# Nanobody mutations against the ATP synthase epsilon chain

Target, the ATP synthase epsilon chain from Akkermansiaceae: MPMQFKIITPMRTALEAEVTAIRLPASTGEMEVLPGHASIITSVANGELTYTCPGQAPQSLFVGGGFLQVDKDDVLLVTDTALTVDEIDTTSVERALERAQAAYRDGASVLDREEQAKLEAAISKQLAMLDFRKKRRI

Starting nanobody (VHH): QVQLVETGGGLVQPGGSLKLSCAASGSISRVLIMGWYRQAPGKQRELVATMTSDGSINSEDSVKGRFTISRDNAKNTVYLQMNSLKPEDTAVYYCNAYILSRDIREYWGQGTQVTVSS

The site lies mostly on the target's strands, where I8, I41, F67, L76 and V78 offer a hydrophobic surface alongside the polar R12, Q69 and D80. A target loop adds P10 and M11. The binder's CDR1 and CDR3 cover the hydrophobic surface, while CDR2 meets the loop and D80. Numbering runs sequentially along each chain and follows no antibody scheme.

All structures and binding outcomes here are computational estimates, and none has been measured.

## Round 1: L32H and D103N

The starting nanobody is the first working design. Its CDR1 residue L32 rests on target F67 and V78, and its CDR3 residue D103 grazes target I41 and Q69. Together, L32H and D103N are predicted to be very damaging and are dropped. The variant cannot be placed reliably on the target. A polar histidine may suit the hydrophobic surface poorly, but neither mutation is tested alone.

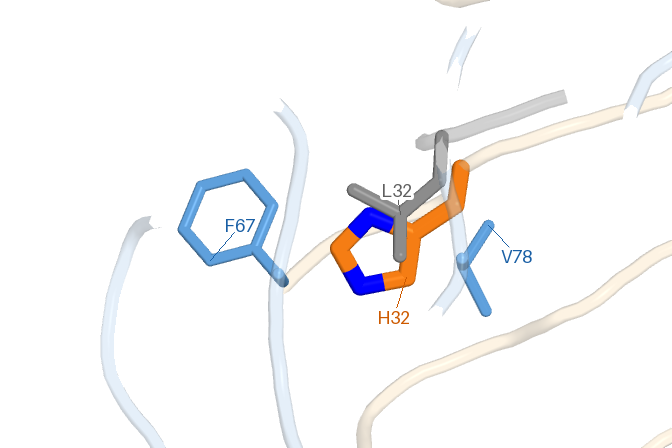
L32H beside target F67 and V78, with the old side chain in gray, the new one in orange and target residues in blue. Each close-up shows one of several predicted models, with close polar atoms joined by dashes; the description keeps to bonds found in a majority of the models.

## Round 2: D54G

D54G removes a CDR2 carboxylate that sits near another negative charge, target D80. Predicted affinity is essentially unchanged, so D54 stays. Glycine makes no lasting contact, while binder S56 now touches D80. Any relief from repulsion may be small, or offset by a more flexible loop.

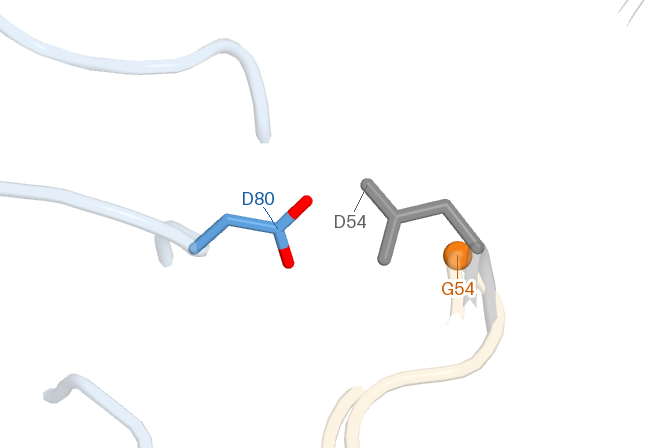
D54G near target D80.

## Round 3: D54E and Y98F

D54E lengthens the acid near target D80, and Y98F removes the hydroxyl from a CDR3 ring lying against target I8 and V78. The pair is predicted to bind better and becomes the working design.

E54 only brushes D80, F98 keeps I8 but loses V78, and binder N58 gains a hydrogen bond to the backbone of target P10. Eased repulsion or the new bond could contribute, though neither mutation can be credited separately.

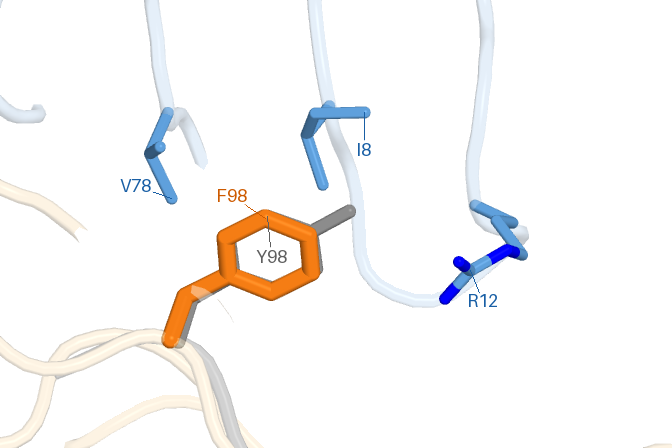
Y98F with target I8, R12 and V78.

## Round 4: N96L and F98R

N96L replaces a CDR3 residue in marginal contact with target R12, and F98R replaces the ring on target I8. This variant is expected to be a much weaker binder and is set aside. It has no dependable bound structure. One plausible cause is the arginine's charge next to hydrophobic I8, although N96L may share the blame.

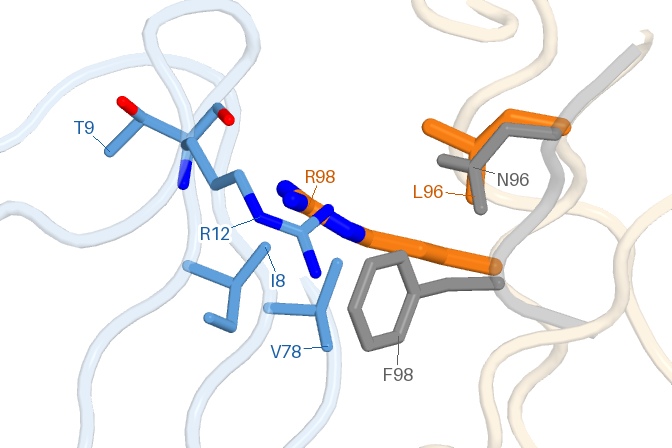
F98R and N96L overlaid on the earlier design's pose, with target I8, T9, R12 and V78.

## Round 5: F98Y and D103Y

F98Y restores the hydroxyl to the ring on target I8, while D103Y replaces the acid that skims target I41 and Q69. Predicted affinity increases, and both mutations are carried forward.

Y98 reaches target V78 again, and Y103 remains only lightly in touch with I41 and Q69. Wider packing at 98 or the loss of a charge at 103 may help. Because both swaps between tyrosine and phenylalanine accompany another mutation, neither ring is shown to be superior.

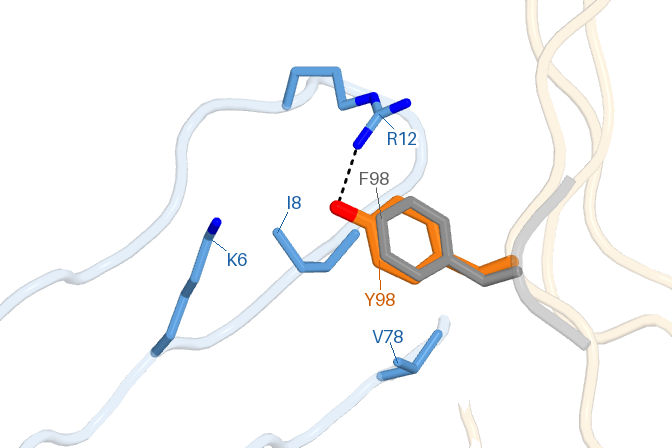
F98Y with target K6, I8, R12 and V78.

## Round 6: Y98D

Y98D exchanges the ring covering target I8 and V78 for a short acid. It is predicted to bind far worse, and Y98 is retained. No reliable complex emerges. This single mutation suggests that the position needs nonpolar bulk, which a carboxylate that prefers water cannot supply.

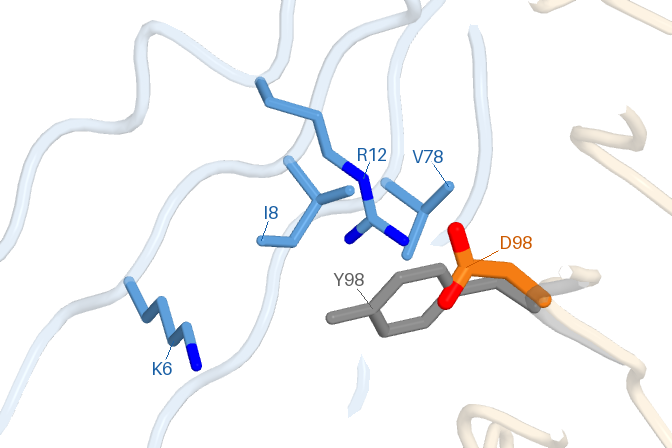
Y98D superimposed on the earlier design's pose, with target K6, I8, R12 and V78.

## Round 7: Y98L and I104K

Binder Y98 contacts target I8 and V78. Further along CDR3, I104 lies against target Q69 and L76 and hydrogen-bonds to Q69 through its backbone. With Y98L and I104K, predicted affinity decreases sharply, and neither is kept. The binding geometry is uncertain. Burying a lysine is probably costly, and leucine may also be a poor substitute for the ring.

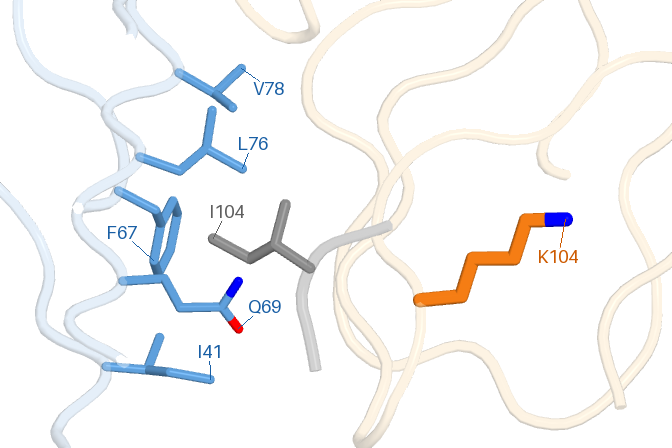
I104K placed on the earlier design's pose, among target I41, F67, Q69, L76 and V78.

## Round 8: R30G

R30G removes a CDR1 side chain that leans on target F67. The mutation is predicted to be tolerated without any gain, so R30 stays. G30 has no persistent contact, and binder Y98 loses its contact with target V78. The arginine appears dispensable, perhaps because other binder residues also cover F67.

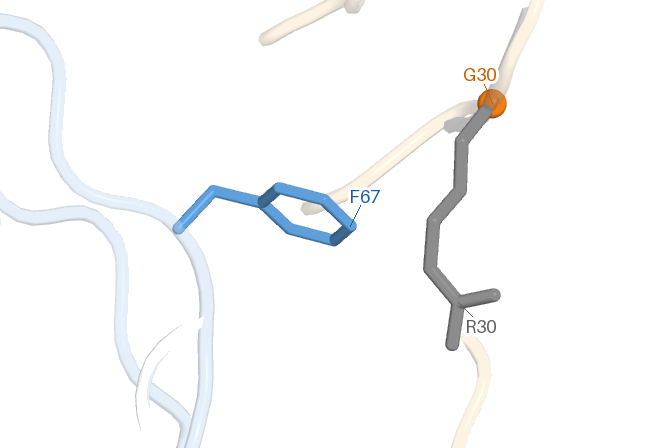
R30G beside target F67.

## Round 9: E106D

E106D shortens a CDR3 acid that has no regular contact with the target. The variant is expected to be a far weaker binder and is discarded. D106 makes no regular contact either, so the contacts leave this result unexplained.

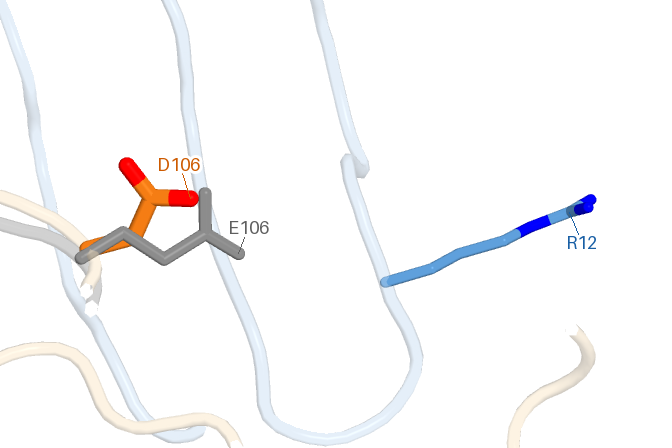
E106D with target R12.

## Round 10: L100D and I104W

In CDR3, L100 sits against target I41 and F67, and I104 against target Q69 and L76. Combining L100D with I104W is predicted to be severely damaging, and the working design is unchanged. The variant finds no convincing placement. A charge on the hydrophobic surface, an oversized ring at 104, or both could be responsible.

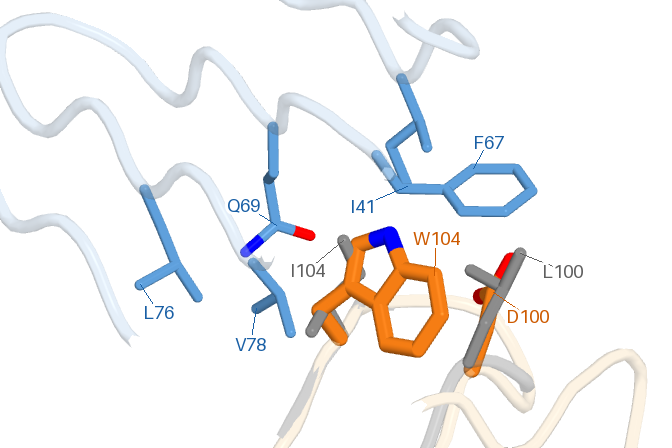
I104W and L100D overlaid on the earlier design's pose, with target I41, F67, Q69, L76 and V78.

## Round 11: N58Y

N58Y puts an aromatic ring in place of the small CDR2 amide that touches target P10 and M11. It is predicted to be advantageous and joins the working design.

Y58 meets the same two loop residues. The likely benefit is a better match to them, since a tyrosine ring offers proline and methionine a broad nonpolar face that asparagine lacks.

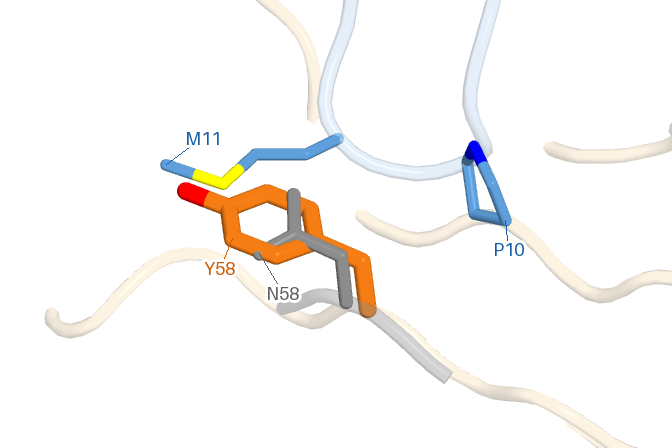
N58Y against target P10 and M11.

## Round 12: S56T and I104M

In the working design, CDR2 residue S56 hydrogen-bonds to target D80, and binder I104 contacts target F67, Q69 and L76. S56T with I104M leaves predicted affinity about level, and the pair is not adopted.

T56 gives up the bond and touches target P10. M104 keeps the isoleucine's contacts, including the backbone bond to Q69, and adds target L68 and V78. Binder R71 is also no longer near the like-charged target K118. These gains and losses may cancel.

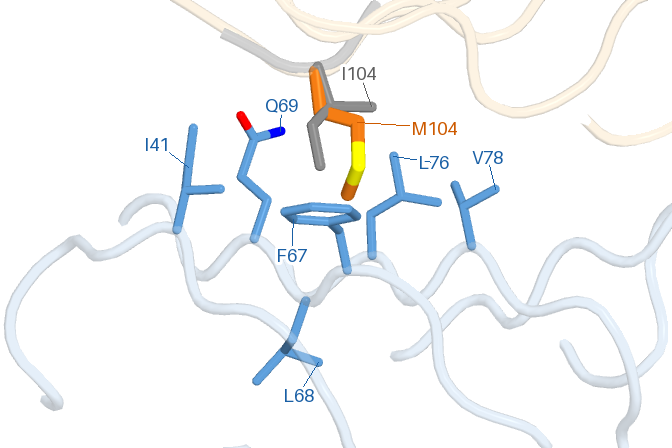
I104M among target I41, F67, L68, Q69, L76 and V78.

## Round 13: I104Q

I104Q introduces an amide where isoleucine meets target F67, Q69 and L76. Predicted affinity decreases steeply, so I104 remains. No trustworthy bound arrangement is found. Glutamine is close in size to the methionine accommodated in round 12, which points to polarity as the problem.

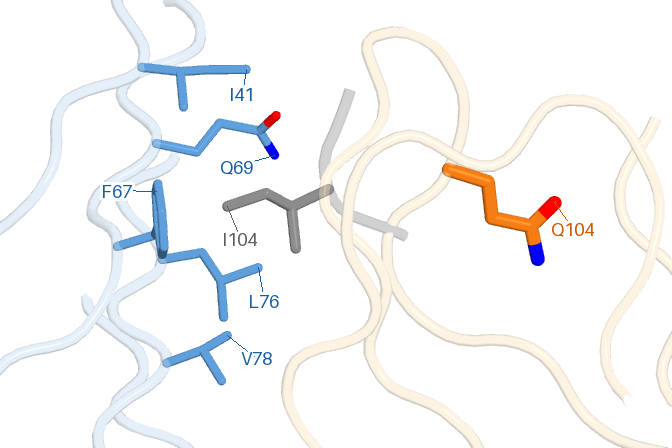
I104Q superimposed on the earlier design's pose, with target I41, F67, Q69, L76 and V78.

## Round 14: T50H

CDR2 residue T50 rests on target P10 and hydrogen-bonds to its backbone. T50H is predicted to bind about equally well, and threonine is kept. H50 reproduces both interactions, suggesting that the side chain's shape can vary while they are preserved.

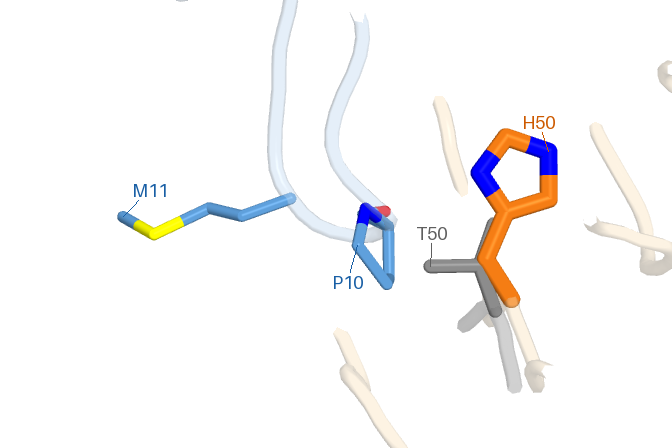
T50H beside target P10 and M11.

## Round 15: L32V

L32V shortens the CDR1 side chain on target F67 and V78. The variant is predicted to bind worse and is not carried forward. V32 still touches both residues, but binder L100 loses contact with F67. Leucine's extra reach may help CDR1 and CDR3 fit around that ring together.

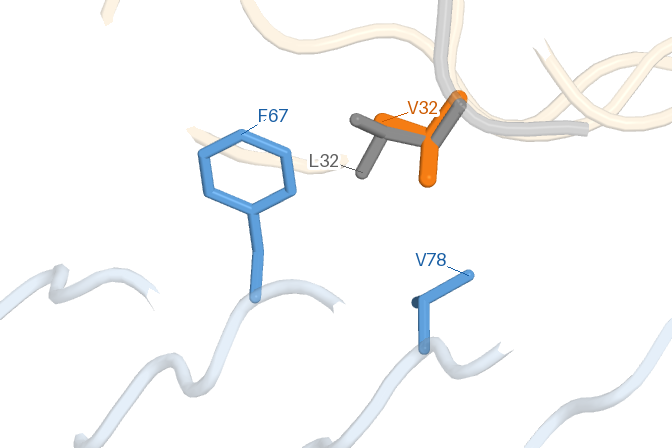
L32V with target F67 and V78.

## Round 16: I33H and Y58V

CDR1 residue I33 spans target I8, T9, P10 and V78, while binder Y58 covers target P10 and M11. I33H with Y58V is expected to give a much weaker binder, and both are rejected. The modelled complex is too uncertain to assign contacts. Histidine may disrupt a largely nonpolar contact and valine gives up the ring at 58, but their effects cannot be separated.

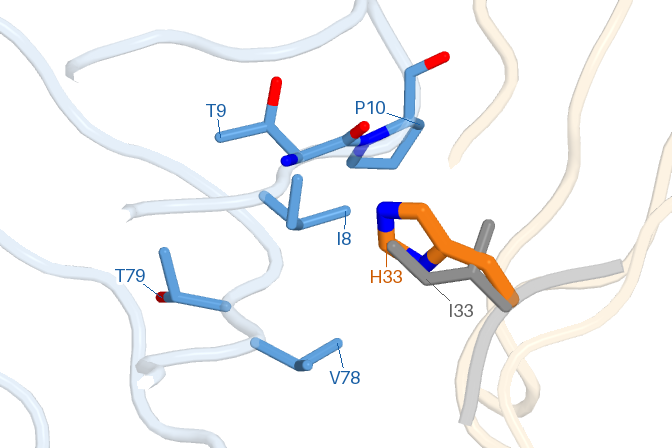
I33H placed on the earlier design's pose, with target I8, T9, P10, V78 and T79.

## Round 17: T52Y

T52Y enlarges a CDR2 residue that touches target P10 and D80. It is predicted to be tolerated but brings no clear benefit, so T52 stays.

Y52 keeps both contacts and adds target T79. Binder E54 leaves target D80 for a salt bridge with K118 on a target helix, binder S56 gains a backbone hydrogen bond to D80, and binder R71 is no longer close to K118. These changes look favorable, and the contacts do not explain the lack of a predicted gain.

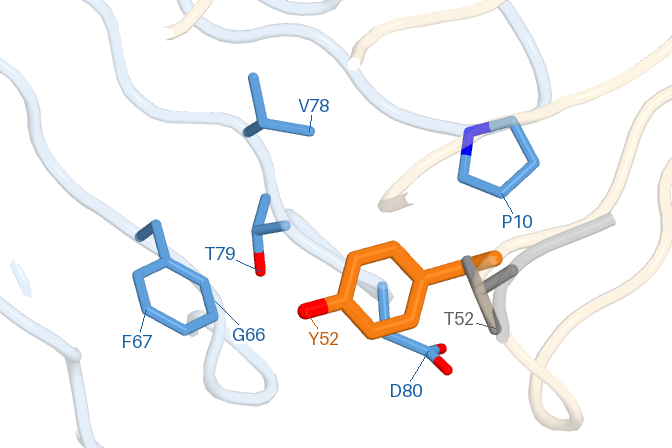
T52Y with target P10, G66, F67, V78, T79 and D80.

## Round 18: T50I and E54R

T50I removes the hydroxyl from the residue bonded to the backbone of target P10, and E54R reverses a negative charge near target D80. The pair is predicted to be highly damaging and is dropped.

I50 still touches P10 but loses the hydrogen bond. R54 bonds to the backbone of target G64 and forms no salt bridge with D80. The lost bond is a plausible cause, given that the tolerated H50 retains it, but the arginine may also contribute.

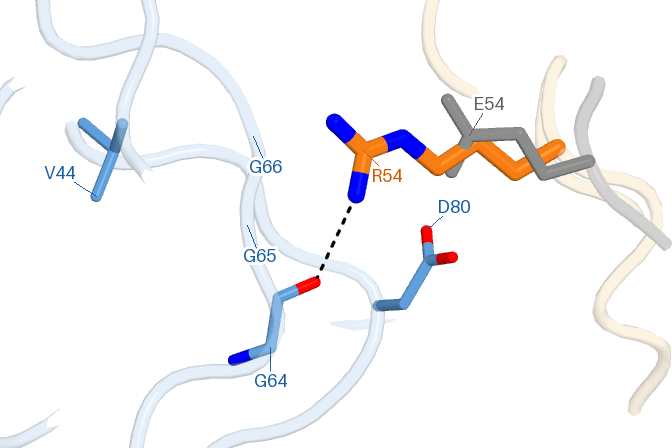
E54R with target V44, G64, G65, G66 and D80.

## The final design: D54E, N58Y and D103Y

The best design overall is the one from round 11. It has a confidently modelled interface and is predicted to bind far better than the starting nanobody.

Final sequence: QVQLVETGGGLVQPGGSLKLSCAASGSISRVLIMGWYRQAPGKQRELVATMTSEGSIYSEDSVKGRFTISRDNAKNTVYLQMNSLKPEDTAVYYCNAYILSRYIREYWGQGTQVTVSS

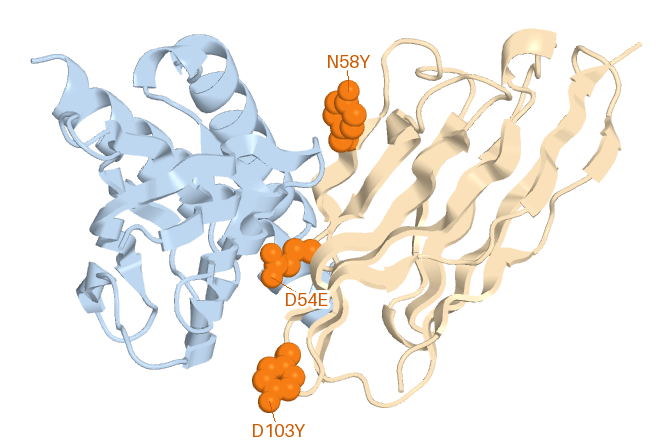
The whole final complex, with the target in pale blue, the binder in pale orange and side chains that differ from the start as orange spheres.

## What this target wants from a binder

The predictions favor hydrophobic coverage of the target's strands by binder L32, I33, Y98, L100 and I104. Single mutations support leucine over valine at 32, a ring over an acid at 98, and a nonpolar chain over an amide at 104. The case for I33 and L100 rests on their contacts and on paired mutations. Every variant that puts a charged or polar replacement such as histidine or glutamine at one of these five positions is predicted to bind far worse.

At the target's P10 and M11 loop, the predictions favor tyrosine at binder position 58 and a hydrogen-bonding side chain, threonine or histidine, at 50. Framework residues Y37 and L47 also touch target R12 and M11, respectively, in the final model, though neither is varied. Binder E54 and Y103 come from favorable pairs, so their individual value is uncertain.

Binder positions 30 and 52 appear more permissive, and extra contacts alone do not ensure higher predicted affinity. The predictions argue against burying polar groups on the hydrophobic surface, trimming binder L32, or shortening binder E106, even though it has no lasting contact with the target.